# A nanobody interface on a Streptomyces SseB family protein

The surface that this nanobody covers on its target, an SseB family protein from Streptomyces, is a patch of β-strands bordered by loops and a short stretch of helix. It presents aromatic rings, prolines and other nonpolar groups, interspersed with charged side chains and exposed backbone. All structures and binding outcomes described here are computed predictions, with no affinity measurement to support them.

Target sequence: MHENGGEIPGTTSAFLPEMAADFAAGQCTAAEFAEAFGRTELFFQRPERPGFLTVADPAGGDGGVIPVFSSLVELARYAGACAWASARGADLAELAPAGFRFILDMMGPHPQFFDPARAAPRDRKEGA

Starting nanobody sequence: QVQLVESGGGSVQAGGSLRLSCAASGQTFSIRYFGWFRQAPGKEREGVAALDSRDGSTYYADSVKGRFTVSLDNAKNTVYLQMNSLKPEDTALYYCAAAPPLFYGYLNPRSYLYWGQGTQVTVSA

Here is the predicted structure of the unmutated complex.
Amino acid sequence: MHENGGEIPGTTSAFLPEMAADFAAGQCTAAEFAEAFGRTELFFQRPERPGFLTVADPAGGDGGVIPVFSSLVELARYAGACAWASARGADLAELAPAGFRFILDMMGPHPQFFDPARAAPRDRKEGA
Amino acid sequence: QVQLVESGGGSVQAGGSLRLSCAASGQTFSIRYFGWFRQAPGKEREGVAALDSRDGSTYYADSVKGRFTVSLDNAKNTVYLQMNSLKPEDTALYYCAAAPPLFYGYLNPRSYLYWGQGTQVTVSA
């Protein structure tokens, strides 16, 4: 039930974690999650040089994964006290190098990949 | 974080059977899909079988359909791969993997966030 007759709590960042939980539970579509990702101010560890700090793709391969966070609390779970920056998810998606993707709140209860090359509406399960 | 531990690998003659197990622990409520992958020397990691933990749907690579069965014991957070009628070409390091909802495909390694260390399966002629 939405609190106070359906109000979205807190900032857009607070809303995105609920969307990630709903997506994990099958309660929202990949398109809805992608839209929310795009409009949300996301936090990330600030690099010393232009670009993104990345981690190795857990599936292997040449691309990387960019950790992003819905809040400074979630960022701190990952990196502790750190220099940080923020941007809307849509802007980050435009800046990401080809072959790279994002991981939202990777230390949280509902971590979720977001791939700019497969953003909604094309993000449905692929047949095996 | 989720930890995955595979077991049950070993050596078997062609035509034999093995059952792999993968125990999941940690924040397992975040897992939607389990997958089995394998990697032979000099080859890329490939999907073998996958299971949607929500509705029990299963998915198989064509090369193993009818011979392999994936299943889940929800109470133990353990996924199994029953491998029957094994062939020498099934020889590989077998990985268990787990994912939140997918953006790619059930047998695509890019869909999977958590990975075990692998268990060796060797099938001799």

Residues are numbered sequentially along each chain, without an antibody numbering scheme. Each step makes one or more replacements in the current lead, the best design so far, and is judged against it.

## Step 1: Pro100 to Gln

Replacing Pro100 with Gln in the binder's third complementarity-determining region (CDR3) makes predicted binding weaker. The proline rests against target Gln112, whereas the variant cannot be placed on the target with confidence. Proline restricts its backbone, so a looser loop is one possible cause, although there are no new contacts to test the idea. The starting design remains the current lead.

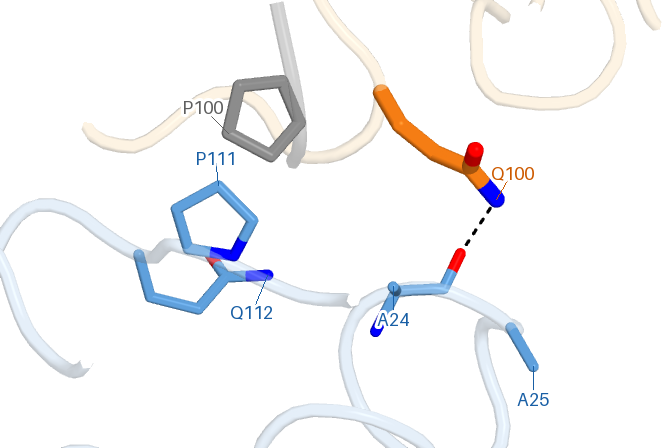
Binder Pro100 to Gln, with the old side chain in gray, the new one in orange, and target Ala24, Ala25, Pro111 and Gln112 in blue. These views use one predicted model apiece and draw its polar contacts as dashes; a bond that most other predictions lack is treated as absent in the text.

## Step 2: Phe103 to Tyr

The CDR3 replacement Phe103 to Tyr is predicted to be helpful. Phenylalanine lies against the target's strand residues Phe113 and Phe114. Tyrosine keeps this aromatic packing, extends it to target Asp115, and forms hydrogen bonds with the backbone of target Asp115 and Arg118.

The added hydroxyl appears to suit a ring that sits where a nonpolar strand gives way to a polar loop. Although binder Arg54 loses its hydrogen bond to the backbone of target Ala24, the balance is favorable and Tyr103 is carried forward.

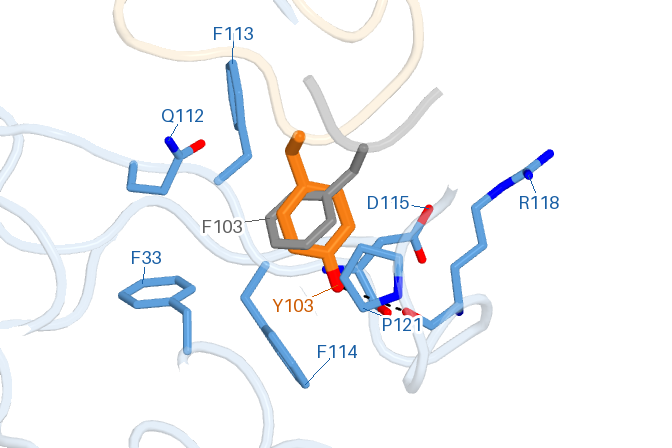
Binder Phe103 to Tyr, shown with target Phe113, Phe114, Asp115 and Arg118.

## Step 3: Leu113 to Val

With Leu113 changed to Val in CDR3, the nanobody is expected to be a much weaker binder. Leucine packs against target Pro111 and Phe113, and no reliable bound arrangement emerges for valine. Valine is also nonpolar, but it is shorter and branches closer to the backbone, so it may fail to reach this patch. Leu113 stays.

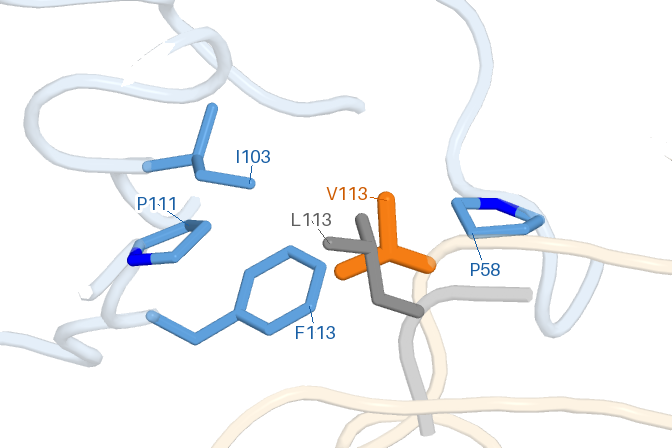
Binder Leu113 to Val beside target Pro58, Ile103, Pro111 and Phe113.

## Step 4: Pro100 to Gln

Made in the lead that now carries Tyr103, Pro100 to Gln leaves predicted binding about the same. Here the proline contacts target Pro111, while glutamine lies against target Ala24 and hydrogen bonds to its backbone.

Losses elsewhere may cancel that gain. Binder Phe29 leaves target Pro109, and the hydrogen bonds from binder Arg32 to the target Ala24 backbone and from the binder Pro101 backbone to target Gln112 disappear. The replacement is not adopted, but comparison with step 1 shows that its effect depends on the rest of the loop.

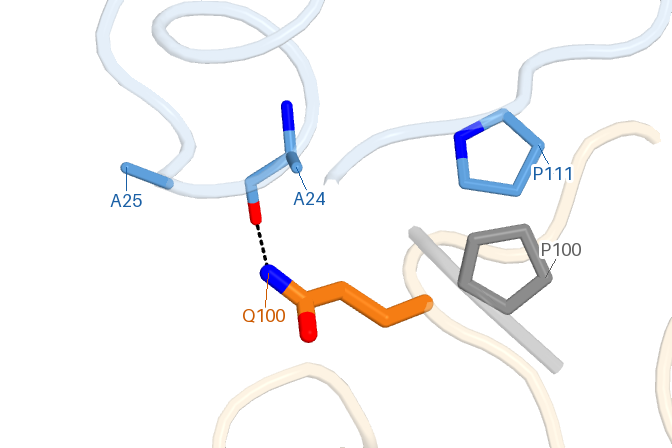
Binder Pro100 to Gln, drawn with target Ala24, Ala25 and Pro111.

## Step 5: Pro101 to Ile

Predicted binding is much weaker when Pro101 in CDR3 becomes Ile. This proline sits against the target's helical Phe23 and Ala24, and its backbone hydrogen bonds to target Gln112. The variant has no dependable position on the target. A bulky, branched side chain may fit poorly so close to the helix, and the current lead keeps Pro101.

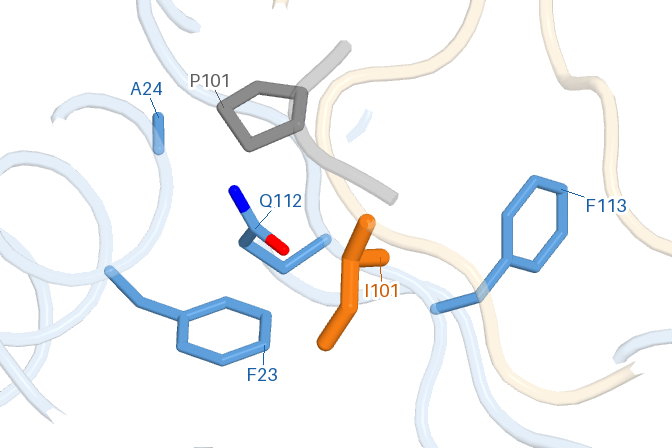
Binder Pro101 to Ile among target Phe23, Ala24, Gln112 and Phe113.

## Step 6: Ser111 to Val

Ser111 to Val, also in CDR3, is predicted to be very harmful. The serine only grazes target Phe113, yet the valine variant yields no convincing complex. So slight a contact does not explain the loss, which might instead reflect a change in the loop's own shape. Serine is retained.

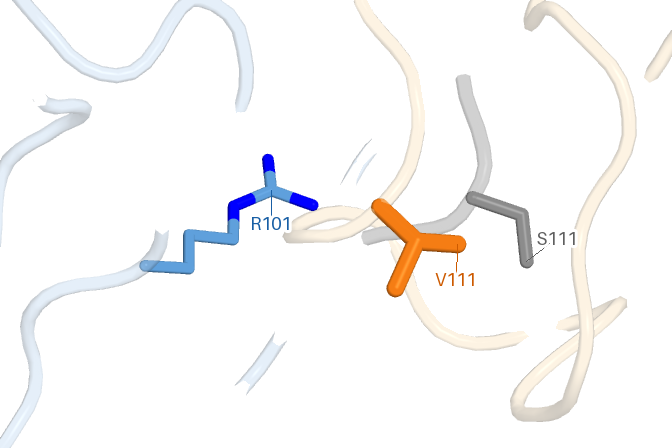
Binder Ser111 to Val, shown with target Arg101.

## Step 7: Ser30 to Val

Changing Ser30 to Val in CDR1 gives what is expected to be a stronger binder. Serine makes only glancing contact with target Pro109, whereas valine settles against both Pro109 and Pro111 of the target. Proline rings offer a nonpolar surface that probably suits valine's methyl groups better than a hydroxyl. Binder Tyr103 also gains contacts with target Phe23, Phe33 and Gln112, so some of the benefit may be indirect. Val30 joins Tyr103 in the current lead.

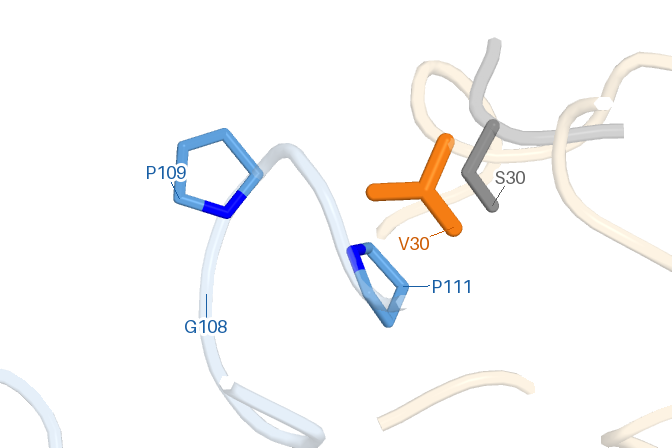
Binder Ser30 to Val next to target Gly108, Pro109 and Pro111.

## Step 8: Gln27 to Val, Pro101 to Phe and Arg110 to Tyr

Combining Gln27 to Val in CDR1 with Pro101 to Phe and Arg110 to Tyr in CDR3 makes predicted binding far weaker. In the current lead, Gln27 brushes target Met107, and Pro101 contacts target Ala24 and Gln112. Binder Arg110 forms salt bridges with target Asp57 and Asp115. Despite their like charges, it also packs against target Arg101, to which its backbone makes a hydrogen bond.

The variant's placement is uncertain. Removing the positive charge or crowding the helix with a phenyl ring could each contribute, but their effects cannot be separated. None of these replacements is kept.

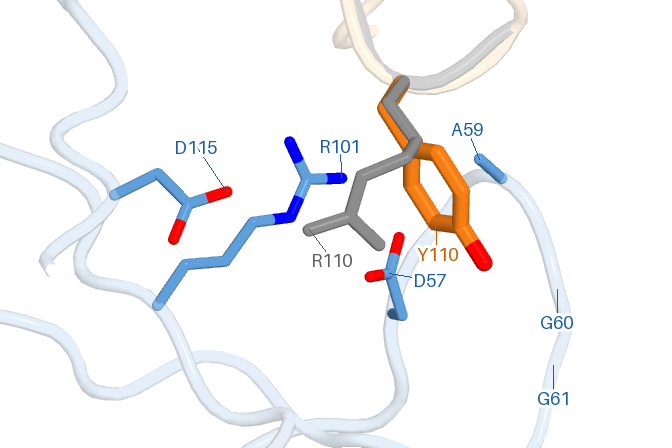
Binder Arg110 to Tyr, with the variant superimposed on the earlier design's pose near target Asp57, Arg101 and Asp115.

## Step 9: Tyr59 to Ser, Pro100 to Gln and Pro101 to Ala

Tyr59 to Ser in CDR2, together with Pro100 to Gln and Pro101 to Ala in CDR3, makes predicted binding stronger. Binder position 59 has no lasting target contact before or after. Where Pro100 touched target Pro111, Gln100 packs against target Ala24 and His110 and hydrogen bonds to both His110 and the backbone of target Pro109. Ala101 keeps the contact with target Ala24 and adds Phe23, but lacks the backbone hydrogen bond to target Gln112. Binder Tyr103 loses contact with target Phe33 and Gln112.

Removing both prolines may let the loop bring glutamine to partners it did not reach in step 4, though no single replacement can take the credit. All three enter the current lead.

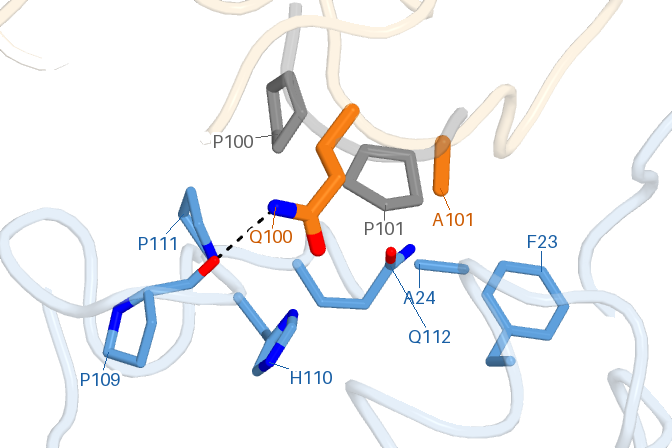
Binder Pro100 to Gln and Pro101 to Ala, with target Phe23, Ala24 and Pro109 through Gln112.

## Step 10: Tyr103 to Leu, Tyr104 to Val and Tyr106 to Trp

The CDR3 replacements Tyr103 to Leu, Tyr104 to Val and Tyr106 to Trp are jointly predicted to be very harmful. In the current lead, Tyr103 covers target Phe113 and Phe114. Both it and Tyr104 pack against target Asp115 and Arg118 and hydrogen bond to Asp115, while Tyr106 has no steady partner.

No trustworthy complex is obtained for the variant. Leucine and valine supply neither rings nor hydroxyls, which is a plausible cause, although the tryptophan may also contribute. The tyrosines stay.

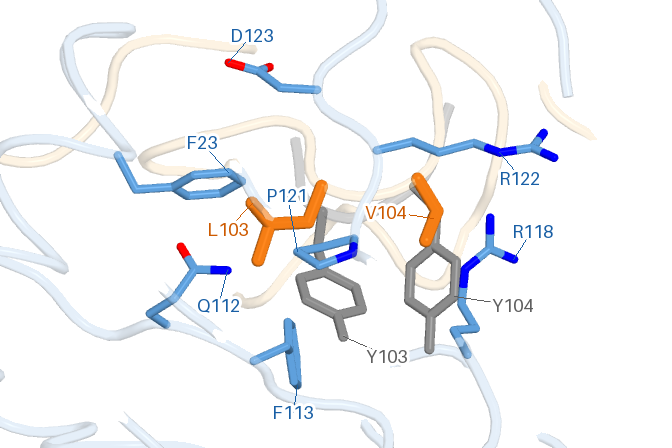
Binder Tyr103 to Leu and Tyr104 to Val, overlaid on the earlier design's pose with target Phe23, Gln112, Phe113 and Arg118.

## Step 11: Ser57 to Tyr

A nanobody with Ser57 changed to Tyr in CDR2 is expected to be a far weaker binder. The serine has no persistent contact with the target, and the variant cannot be positioned reliably, so the contacts leave this result unexplained. The current lead is unchanged.

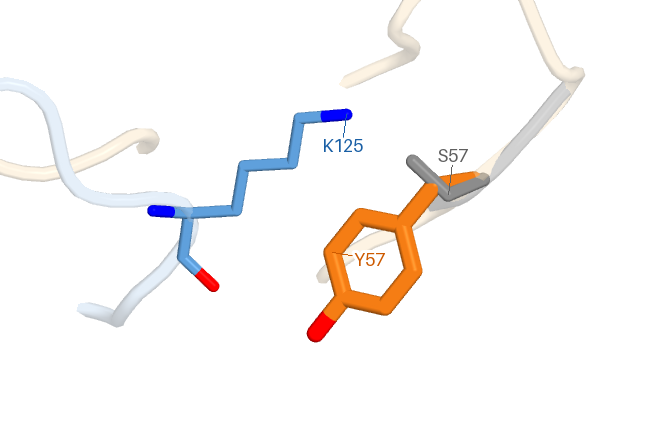
Binder Ser57 to Tyr, placed on the earlier design's pose with target Lys125.

## Step 12: Phe29 to Leu, Tyr104 to Glu and Asn108 to Lys

With Phe29 to Leu in CDR1, and Tyr104 to Glu and Asn108 to Lys in CDR3, predicted binding is much weaker. Leu29 lacks the phenylalanine's contact with target Pro109. Glu104 forms a salt bridge with target Arg118, but puts a negative charge beside target Asp115, where tyrosine made a hydrogen bond. Neither side chain at binder position 108 engages the target consistently.

The nanobody also shifts, with Gln100 no longer packing against target His110 and Tyr103 leaving target Phe113 and Phe114. Charge repulsion may play a part, but the combined change does not isolate it. The variant is set aside.

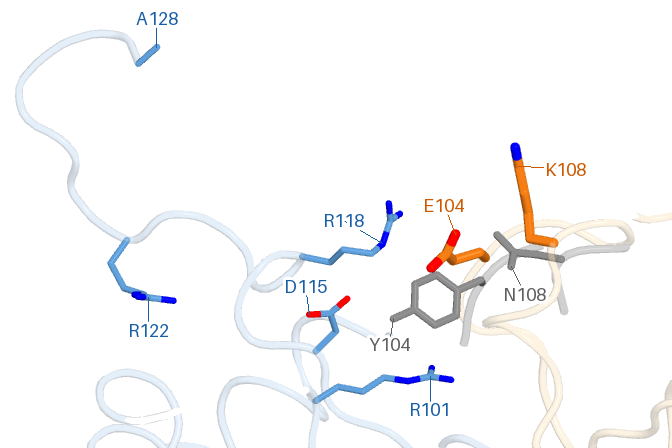
Binder Tyr104 to Glu and Asn108 to Lys, with target Arg101, Asp115, Arg118 and Arg122.

## Step 13: Leu102 to Tyr

Leu102 to Tyr in CDR3 is predicted to be very harmful. Both side chains merely skim target Phe23, and tyrosine adds a faint contact with target Arg124. This small difference does not account for the outcome. Leu102 is retained.

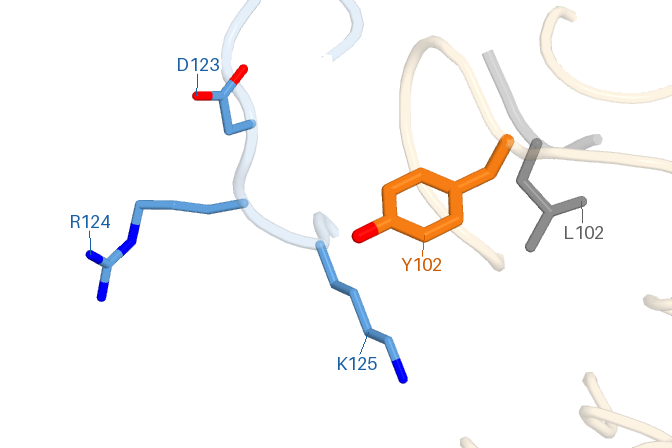
Binder Leu102 to Tyr, drawn with target Asp123, Arg124 and Lys125.

## Step 14: Gln100 to Thr, Leu102 to Tyr and Arg110 to Tyr

Making Gln100 to Thr, Leu102 to Tyr and Arg110 to Tyr together in CDR3 leaves predicted binding far weaker. The change removes the glutamine that bonds to target Pro109 and His110 and the arginine that pairs with target Asp57 and Asp115, and no clear binding mode remains. Because Leu102 to Tyr alone already causes a large predicted loss, this step says little about the other replacements. None is adopted.

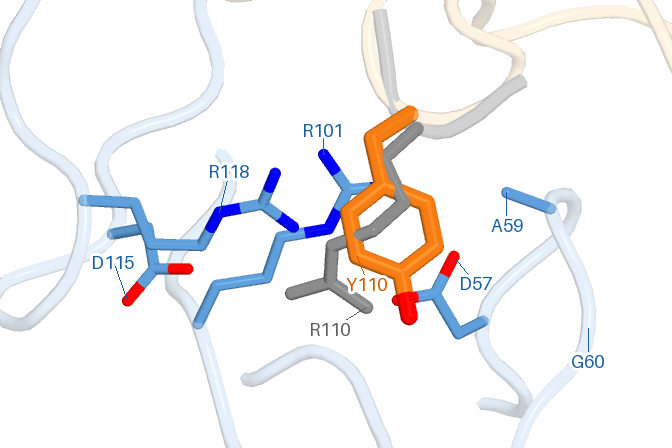
Binder Arg110 to Tyr, shown with target Asp57, Arg101, Asp115 and Arg118.

## Step 15: Asn108 to Asp

Asn108 to Asp in CDR3 is predicted to be harmless, with little change either way. Neither residue holds a steady contact with the target. Nearby, binder Arg110 loses its salt bridges to target Asp57 and Asp115, but also its close approach to the positive charge of target Arg101. The lost attraction and relieved repulsion may offset each other. The current lead keeps Asn108.

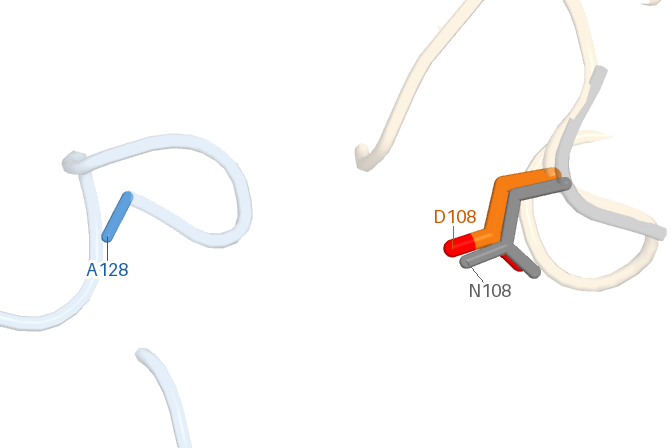
Binder Asn108 to Asp, drawn with target Ala128.

## The resulting design

The best design is the lead from step 9, carrying Ser30 to Val, Tyr59 to Ser, Pro100 to Gln, Pro101 to Ala and Phe103 to Tyr. It is expected to be a much stronger binder than the starting nanobody, and its interface is modelled with confidence.

Final nanobody sequence: QVQLVESGGGSVQAGGSLRLSCAASGQTFVIRYFGWFRQAPGKEREGVAALDSRDGSTSYADSVKGRFTVSLDNAKNTVYLQMNSLKPEDTALYYCAAAQALYYGYLNPRSYLYWGQGTQVTVSA

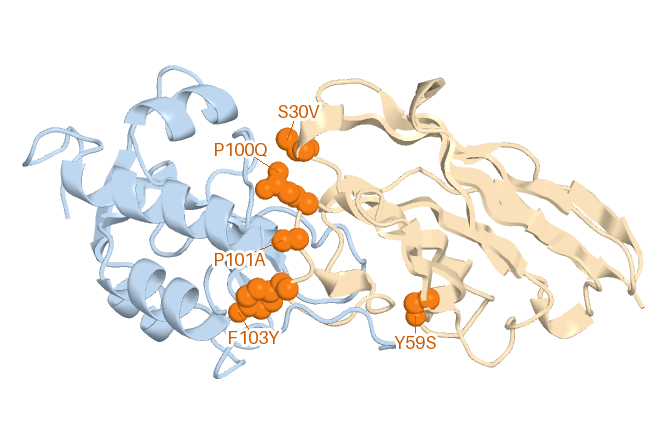
The whole final complex, with the target in pale blue, the binder in pale orange and the side chains that differ from the start as orange spheres.

## What the target wants from a binder

The predictions favor an interface carried mainly by CDR3. Binder position 103 is best served, among the residues tried, by tyrosine, which covers target Phe113 and Phe114 while bonding to the adjacent backbone. Tyr104 and Arg110 engage the charged region around target Asp115, although neither is replaced alone and the arginine's salt bridges may be dispensable. Binder position 113 appears to need a nonpolar side chain with leucine's reach. Between the target's helix and His110, the favored pairing is a hydrogen-bonding Gln100 with a small Ala101.

Around this core, the predictions favor nonpolar contact with target Pro109, supplied by binder Val30 alongside Phe29. The framework adds untested contacts, from Gln1 to target Met107 and from Arg45 and Trp115 to the target loop containing Pro58 and Ala59.

In the binder, the predictions argue against shortening Leu113, placing a bulky residue at position 101 and, less certainly, removing the rings at 103 and 104 or bringing an acidic side chain close to target Asp115. They also disfavor tyrosine at binder positions 57 and 102 and valine at 111, so a residue that scarcely touches the target is not necessarily free to change.